# RuvA and a three-helix minibinder: reading an interface one substitution at a time

The target is RuvA, the Holliday junction branch migration complex subunit from Bacteria; the sequence used may be one domain of it.

Target sequence: MIAIVRGKIFTSAPGMVAVDTGAGIILQLVVPVSAYPQLRENQDVILHTILKIKDEDVVLYGFPQSREKALFEKLISVSGIGPKIAMSCISAMAADEWIAAIAGADVAGISSIPGIGKKTAQRLILELTGKLEFQNEIPDANTQLRSDLISGLANLGYPLKGARETVNRILKENPPTAGFEVLFKIIMKKMKS

Starting binder sequence: PKEEWKKAYEEFEERMKKAGGAFRRPREIAEAMFEKLEEKGSPSPEEEREFRAFLRAVLELAQ

Structure prediction before any mutation:
């Protein structure tokens, strides 16, 4: 299996990159559309990969983060979820948002992804509850801060969808260097009416 | 007349409202890209092509 591809991005388009390995081989990878802004030509890159052989096609899928690869593997293990739909899922929501959506049984949010109906969304929730553990990645400060703010609001009883929207808005309006306590107070004041 | 990249973003936002909440991540990325291009004032031709390509790809996912 090809577990990781390391090299320099030779070409980039939304959903696809070609990586120059430096060994005379340039590999084409299918990547999440959401990764496009961070996967620019001439950048050094490390992508976590999964090789899929499907009938007459060989496709190499690539992910900037190991937890995205782990999420892809979990998603395709569910009946009705193929690689194309799984890539759409990863593009649509971050891994921490998937953890929250599964834990909160968010059928409506999950089934709004094209190719996922209510029955498939319920199957995702049933089969993945308690199984989304992405422990092999070191979270960056912004990812951890966002997750902590969302969890804090959910623990106070706010709806998960509203909590995510408010946190994302406040993080755009305020520097993340302000820290959890300052940002949480700002969010609580804005939600108080 | 509006610049084509601004018009493309306005059309993107309108169509993403119809798609519901599932595609928040790429929508936030698009907004951040738009804000950076606005601060710069005028994108290069390459920046404009990349931005519009991203918007089209996200819309295609949301179909």
């Amino acid at each position: 299996m090809i577990a990781i591809v390391r090299g320099k991005i030779f070409t980039s388009a939304p959903g696809m990159v070609a990586v120059d390995t430096g060994a005379g081989i340039i590999l084409q990878l299918v990547v999440p559309v959401s990764a496009y802004p961070q996967l620019r030509e001439n950048q050094d890159v490390i992508l976590h990969t999964i090789l899929k052989i499907k009938d007459e096609d060989v496709v190499l899928y690539g992910f900037p983060q190991s937890r995205e690869k782990a999420l892809f593997e979990k998603l395709i293990s569910v009946s009705g979820i193929g690689p194309k739909i799984a890539m759409s899922c990863i593009s649509a929501m971050a891994a921490d948002e998937w953890i929250a959506a599964i834990a909160g049984a968010d059928v409506a949010g999950i089934s709004s992804i094209p190719g996922i109906g209510k029955k498939t969304a319920q199957r995702l929730i049933l089969e993945l509850t308690g199984k989304l553990e992405f422990q092999n990645e070191i979270p960056d400060a912004n990812t951890q801060l966002r997750s902590d703010l969302i969890s804090g609001l959910a623990n106070l009883g706010y709806p998960l969808k509203g909590a995510r929207e408010t946190v994302n808005r406040i993080l755009k309006e305020n520097p993340p260097t302000a820290g959890f306590e300052v940002l949480f107070k700002i969010i609580m004041k804005k939600m108080k009416s | 007349p509006k610049e084509e990249w601004k018009k493309a973003y306005e059309e993107f936002e309108e169509r993403m409202k119809k798609a519901g909440g599932a595609f928040r991540r790429p929508r936030e990325i698009a907004e951040a890209m738009f804000e950076k291009l606005e601060e710069k004032g005028s994108p290069s031709p390459e920046e404009e092509r990349e931005f519009r390509a991203f918007l089209r790809a996200v819309l295609e996912l949301a179909q």

The structures and outcomes below all come from a structure prediction model, not from measurements, and real binding may differ.

## Where helix 2 begins

Q: Tell me whether R25Q, near the start of the binder's helix 2, affects how the binder binds the target.

A: It seems to: binding is predicted to weaken by a large margin, so the starting design remains the best design so far. Arg25 on the binder does several jobs at once. It forms a salt bridge with the target's Glu68, its side chain hydrogen-bonds to the backbone of Ile90, and it packs against Ser34, Met93 and Ala94. Its own backbone also hydrogen-bonds to the backbone of Ala92. Gln25 gets no confident placement, so there are no new contacts to compare. The likely reason is charge: glutamine is polar but neutral, and cannot form a salt bridge with Glu68.

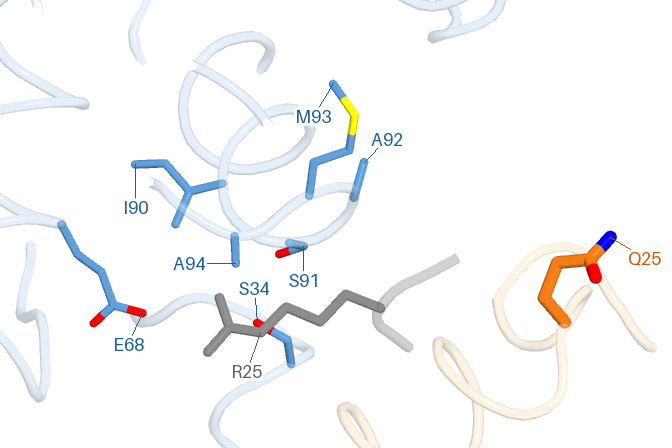
R25Q on the binder, laid onto the earlier design's pose, near the target's Ser34, Glu68, Ile90, Ser91, Ala92, Met93 and Ala94, with the old side chain in gray, the new one in orange and the target in blue. Only one of the repeated predictions is pictured each time, with dashes for its possible hydrogen bonds; the discussion ignores those that don't recur across predictions.

Q: We are deciding which designs to keep. Should the R24N/F54I variant bind the target worse than the best design so far?

A: Yes, much worse, according to the prediction, and the starting design is kept. Arg24, on helix 2, only grazes the target's Ala92 and Glu97. Phe54, on helix 3, is more deeply involved, packing against Val33, Tyr36 and Pro37. Neither new side chain is placed with confidence, and the two substitutions came together, so the loss cannot be assigned to one of them. One plausible contribution is that isoleucine, though greasy, lacks the flat aromatic ring that Phe54 lays against this patch.

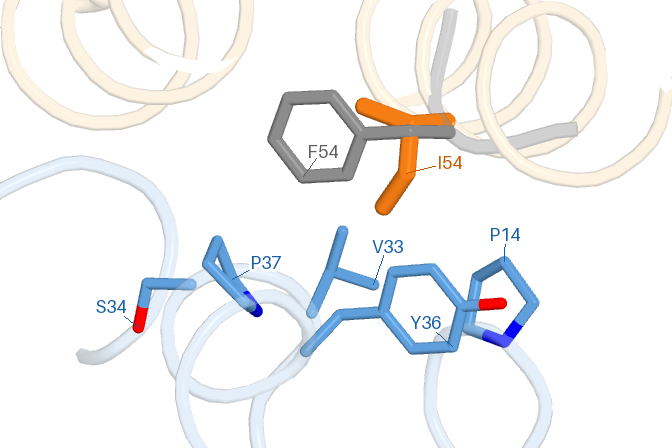
F54I on the binder, near the target's Pro14, Val33, Ser34, Tyr36 and Pro37.

## Across helix 2, helix 3 and the loop

Q: True or false: A62R, near the end of helix 3, strengthens binding to the target.

A: False; binding is predicted to get weaker, and the starting design stays in place. Ala62 is a small residue at the edge of the interface, lightly touching the target's Pro114. The model gives no reliable position for Arg62. A reasonable inference is that a long, charged side chain is a poor match for proline, which offers nothing to pair with the charge.

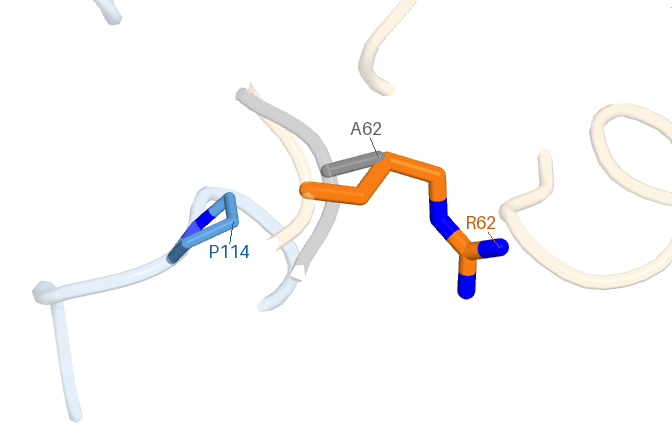
A62R on the binder, near the target's Pro114.

Q: Tell me whether I29H, on helix 2, affects how the binder binds the target.

A: It seems to: the model expects much weaker binding, and the best design so far is still the start. Ile29 is a greasy contact point, packing against the target's Ser34 and Pro37. His29 has no settled pose, so what replaces those contacts is unknown. Histidine is more polar than isoleucine, which probably makes it a weaker partner for Pro37.

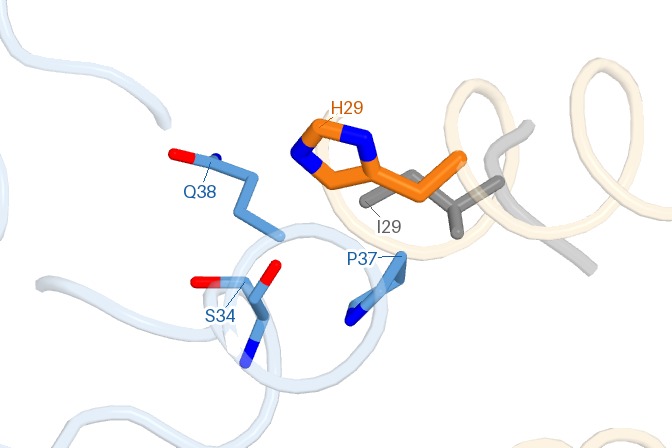
I29H on the binder, near the target's Ser34, Pro37 and Gln38.

Q: Would the F54S/V58E variant, with both substitutions on helix 3, be expected to bind the target worse than the best design so far?

A: Yes, far worse in the prediction, and the start is carried forward again. Phe54 packs against the target's Val33, Tyr36 and Pro37, while Val58 has a light touch on Val33. Both replacements lack a confident pose. Serine is small and polar, and glutamate brings a charge close to greasy Val33, so either could plausibly do harm. The pair does not show how much each contributes.

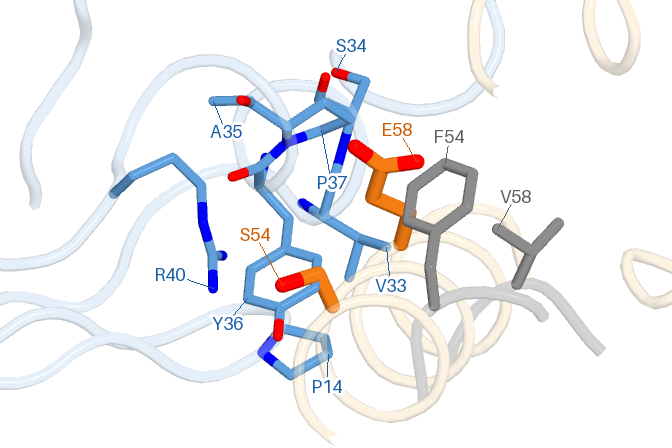
F54S/V58E on the binder, laid onto the earlier design's pose, near the target's Pro14, Val33, Ser34, Ala35, Tyr36, Pro37 and Arg40.

Q: True or false: F23M/E50F, one substitution in the loop before helix 2 and one on helix 3, strengthens binding to the target.

A: False; the predicted binding is weaker, and the starting design is retained. Phe23 packs against the target's Ala92, Ile113 and Pro114. Glu50 packs against Tyr36 and forms a salt bridge with Arg40. The model is unsure where Met23 and Phe50 sit. Phenylalanine has no charge to offer Arg40, which may explain part of the loss, but the change at position 23 cannot be ruled out as a cause.

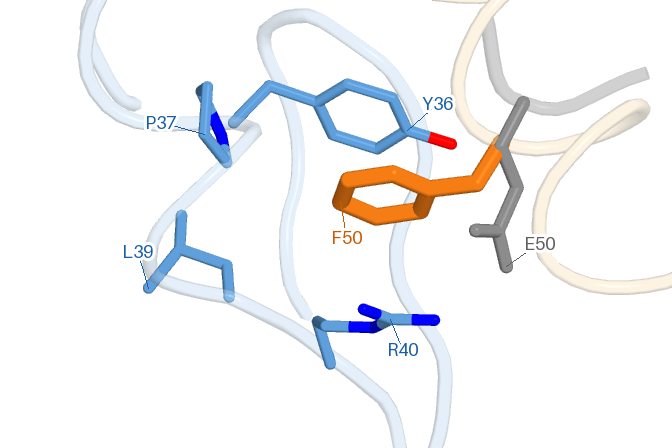
E50F on the binder, near the target's Tyr36, Pro37, Leu39 and Arg40.

## The charged side of helix 2

Q: Tell me whether E28R, on helix 2, affects how the binder binds the target.

A: It seems to: binding is predicted to improve, and the variant with Arg28 becomes the best design so far. Glu28 has no steady contact with the target, whereas Arg28 forms a salt bridge with the target's Glu97. The likely reason is simple charge matching, with a positive side chain now facing a negative one. Nearby, the binder's Arg24 gains a salt bridge with Asp106 and Arg25 gains a hydrogen bond to Ser34. Leu61, over on helix 3, gives up its packing on Ser88.

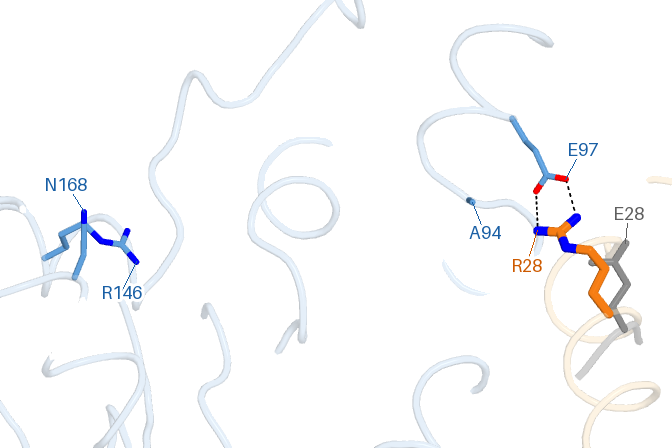
E28R on the binder, near the target's Ala94, Glu97, Arg146 and Asn168.

## The far end of helix 3

Q: We need to choose what to keep. Is the L61A variant expected to bind the target worse than the best design so far?

A: Yes, and by a large margin in the prediction, so the Arg28 design is kept. Leu61 packs against the target's Val33. Ala61 loses that contact and only brushes Pro114. Alanine is probably too short to fill the space that leucine occupies against Val33.

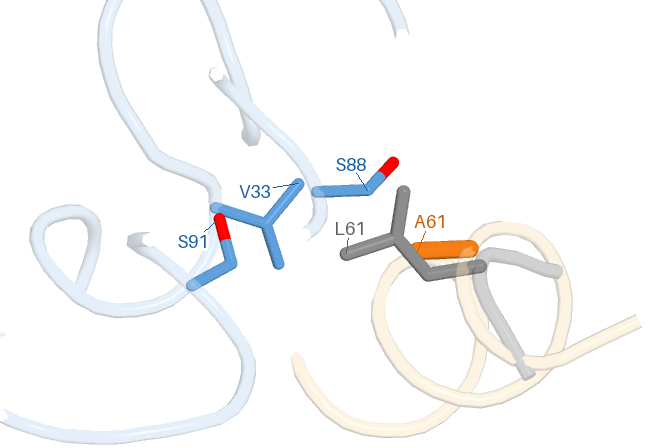
L61A on the binder, near the target's Val33, Ser88 and Ser91.

Q: True or false: A62S, one residue further along helix 3, strengthens binding to the target.

A: False; predicted binding is essentially unchanged, and the Arg28 design remains the best so far. Ala62 makes only a slight contact with the target's Pro114, and Ser62 does the same. Serine is nearly as small as alanine, so it presumably sits at this edge without disturbing anything.

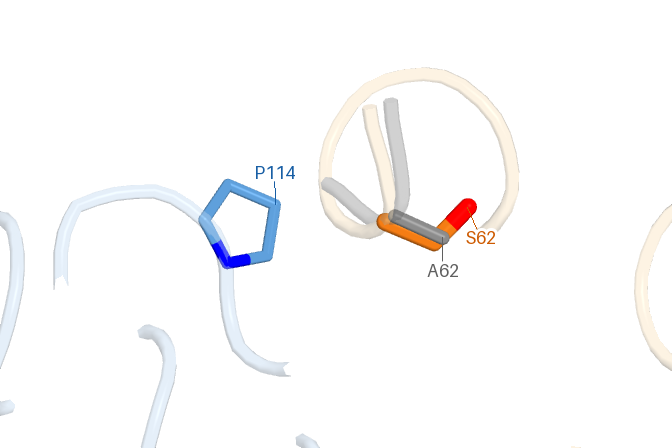
A62S on the binder, with the old binder laid onto the new pose, near the target's Pro114.

## The loop and the middle of helix 3

Q: Tell me whether F23W/A53E, pairing a loop substitution with one on helix 3, affects how the binder binds the target.

A: It seems to: the model predicts better binding, and this variant becomes the best design so far, carrying Trp23, Arg28 and Glu53. In the design it replaces, Phe23 packs against the target's Ala92 and Pro114; Trp23 keeps Ala92 and takes up Ile113 in place of Pro114. On helix 3, Ala53 packs against Pro14, while Glu53 hydrogen-bonds to Tyr36. Tryptophan offers a larger aromatic surface and glutamate a polar group that alanine lacks, so both changes are plausible contributors. Because they arrive together, neither can claim the gain.

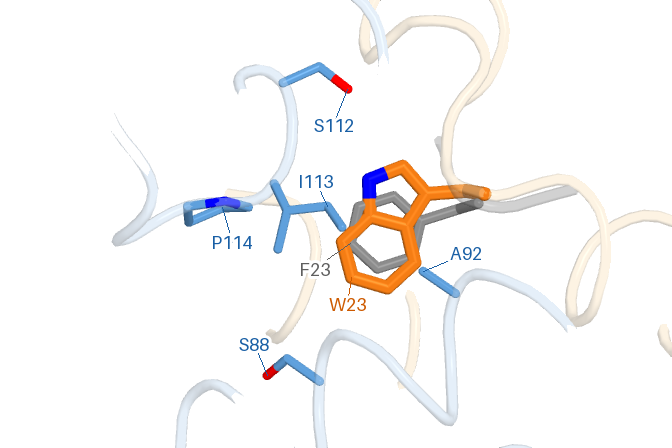
F23W on the binder, near the target's Ser88, Ala92, Ser112, Ile113 and Pro114.

Q: Should the E53I/F54L variant, with neighboring substitutions on helix 3, bind the target worse than the best design so far?

A: Yes, it is predicted to bind worse, and the design with Trp23, Arg28 and Glu53 is kept. Ile53 packs against the target's Pro14 and Tyr36 but gives up the hydrogen bond that Glu53 makes to Tyr36. Leu54 still packs against Tyr36 and Pro37 but no longer against Val33. Elsewhere, Leu61 regains packing on Ser88, and Arg25 loses its hydrogen bond to Ser34. Leucine's lack of an aromatic ring may matter here, though the change at position 53 could be just as responsible.

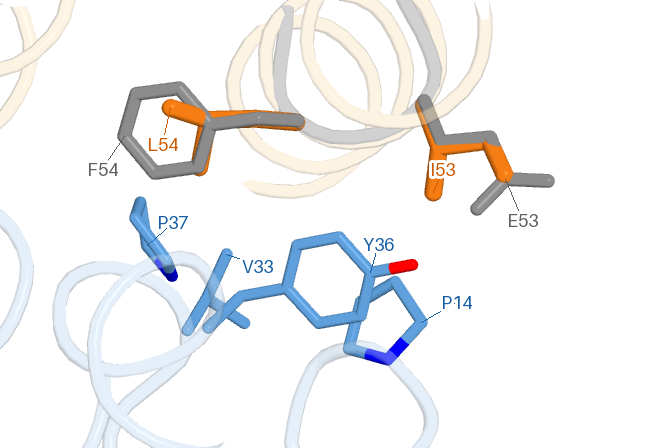
E53I/F54L on the binder, with the old binder laid onto the new pose, near the target's Pro14, Val33, Tyr36 and Pro37.

## The greasy contacts of both helices

Q: True or false: I29F/A62Q, with one substitution on each helix, strengthens binding to the target.

A: False; binding is predicted to get much weaker, and the best design so far does not change. Ile29 packs against the target's Ser34, while Phe29 shifts to Pro37 and Gln38. Gln62 only skims Pro114, as Ala62 does. The surroundings move too: Trp23 trades Ile113 for Pro114, Ala22 loses Ile113, Arg24 loses its salt bridge with Asp106, and Phe54 gains packing on Ser34. Phenylalanine is bulkier than isoleucine and may not fit the same space, but the paired substitution leaves some doubt.

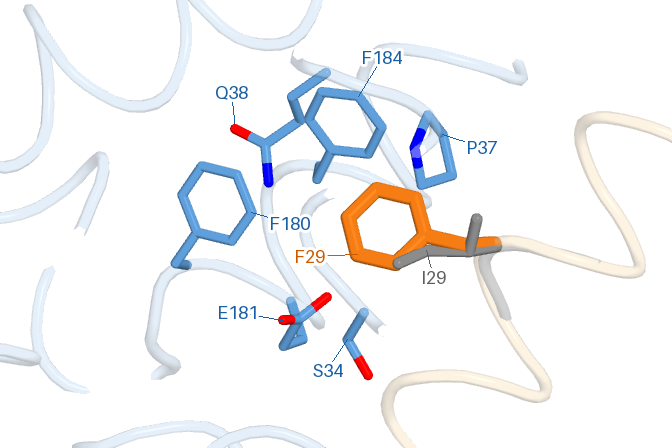
I29F on the binder, with the old binder laid onto the new pose, near the target's Ser34, Pro37, Gln38, Phe180, Glu181 and Phe184.

Q: Tell me whether F54Y, on helix 3, affects how the binder binds the target.

A: It seems to: the prediction is for weaker binding, so Phe54 stays. Here the substitution stands alone, yet the contacts do not explain the result: Tyr54 packs against the target's Val33, Tyr36 and Pro37, just as Phe54 does. The one chemical difference is an added polar hydroxyl, which may be unwelcome in a greasy setting.

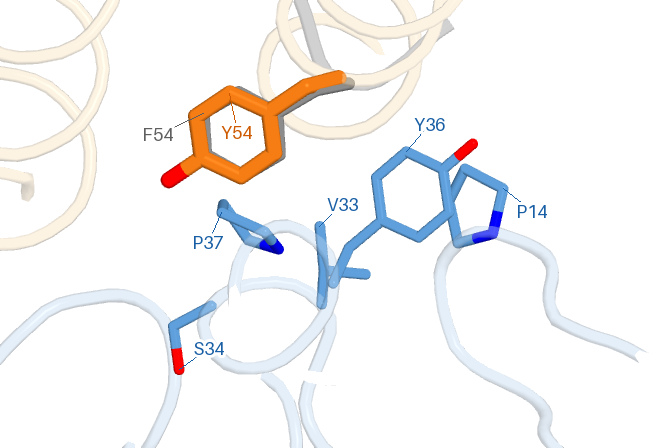
F54Y on the binder, near the target's Pro14, Val33, Ser34, Tyr36 and Pro37.

## Early positions on helix 3 and helix 2

Q: May I ask whether the E48L variant, changed near the start of helix 3, should bind the target worse than the best design so far?

A: No, about the same in the prediction, and the best design so far is left as it was. Neither Glu48 nor Leu48 has a steady contact with the target. That probably explains why swapping a charged side chain for a greasy one matters so little here.

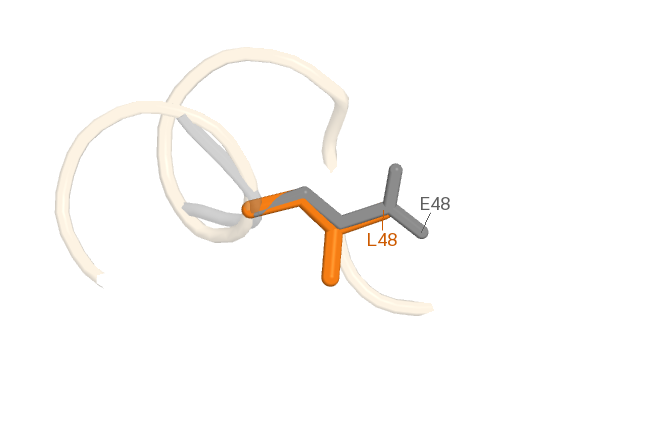
E48L on the binder, with the old binder laid onto the new pose and no target residue close enough to be drawn.

Q: True or false: P26S, near the start of helix 2, strengthens binding to the target.

A: True, binding is predicted to improve, and this variant becomes the best design so far. Pro26 packs against the target's Ala92. Ser26 instead forms two hydrogen bonds to the backbone of Ser91, one from its own backbone and one from its side chain. Serine's side chain can hydrogen-bond and proline's cannot, which likely accounts for part of the gain. The neighbors adjust as well: Trp23 picks up packing on Ser88 and Ser91 but leaves Ile113, while Arg24 packs on Met93 and gives up its packing on Glu97 and its salt bridge with Asp106.

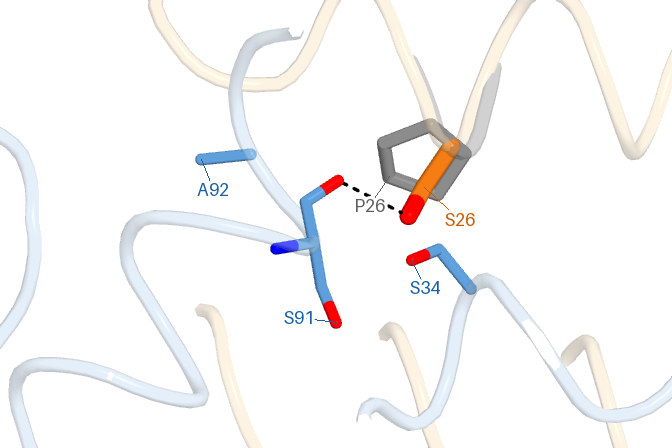
P26S on the binder, near the target's Ser34, Ser91 and Ala92.

## The finished interface

The overall best is this last variant, which combines F23W, P26S, E28R and A53E. It is predicted to bind far better than the start, through an interface the model places with confidence.

Final binder sequence: PKEEWKKAYEEFEERMKKAGGAWRRSRRIAEAMFEKLEEKGSPSPEEEREFREFLRAVLELAQ

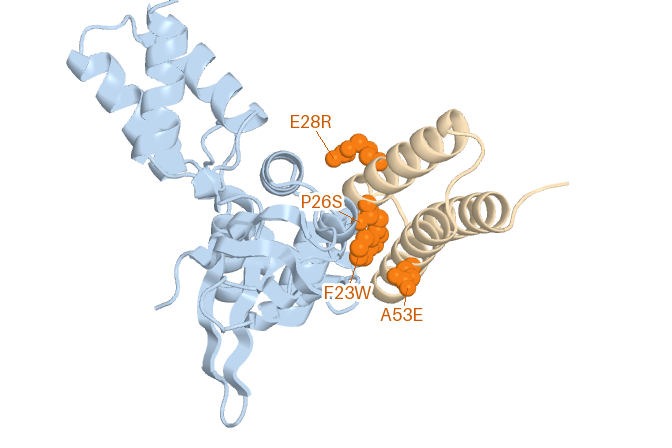
The whole final complex, with the target in pale blue, the binder in pale orange and the side chains that differ from the start as orange spheres.

## What this target wants from a binder

The predictions favor a greasy core flanked by well-matched charges. Position 54 calls for phenylalanine, facing the target's Val33, Tyr36 and Pro37. Tyrosine is predicted to be worse on its own, and isoleucine, serine and leucine all appear in weaker variants, though each with a partner substitution. Position 29 suits isoleucine: histidine alone is costly, and phenylalanine fares badly in a pair. Position 61 needs something as large as leucine to reach Val33.

Around that core, positive charge on helix 2 pays off. Arg25 pairs with the target's Glu68 and should not be neutralized, and Arg28 pairs with Glu97. On helix 3, Glu50 is worth keeping opposite Arg40, although its one replacement came alongside another change. Serine at position 26 is favored for its hydrogen bonds to the backbone of Ser91. Tryptophan at 23 and glutamate at 53 look promising together, but their separate value is untested.

At the rim, position 62 is best kept small: serine is neutral there, while arginine is predicted to hurt. Position 48, out of contact with the target, appears free to vary, at least between glutamate and leucine. What to avoid is polar or undersized side chains against the Val33 and Pro37 patch, and charge with no partner.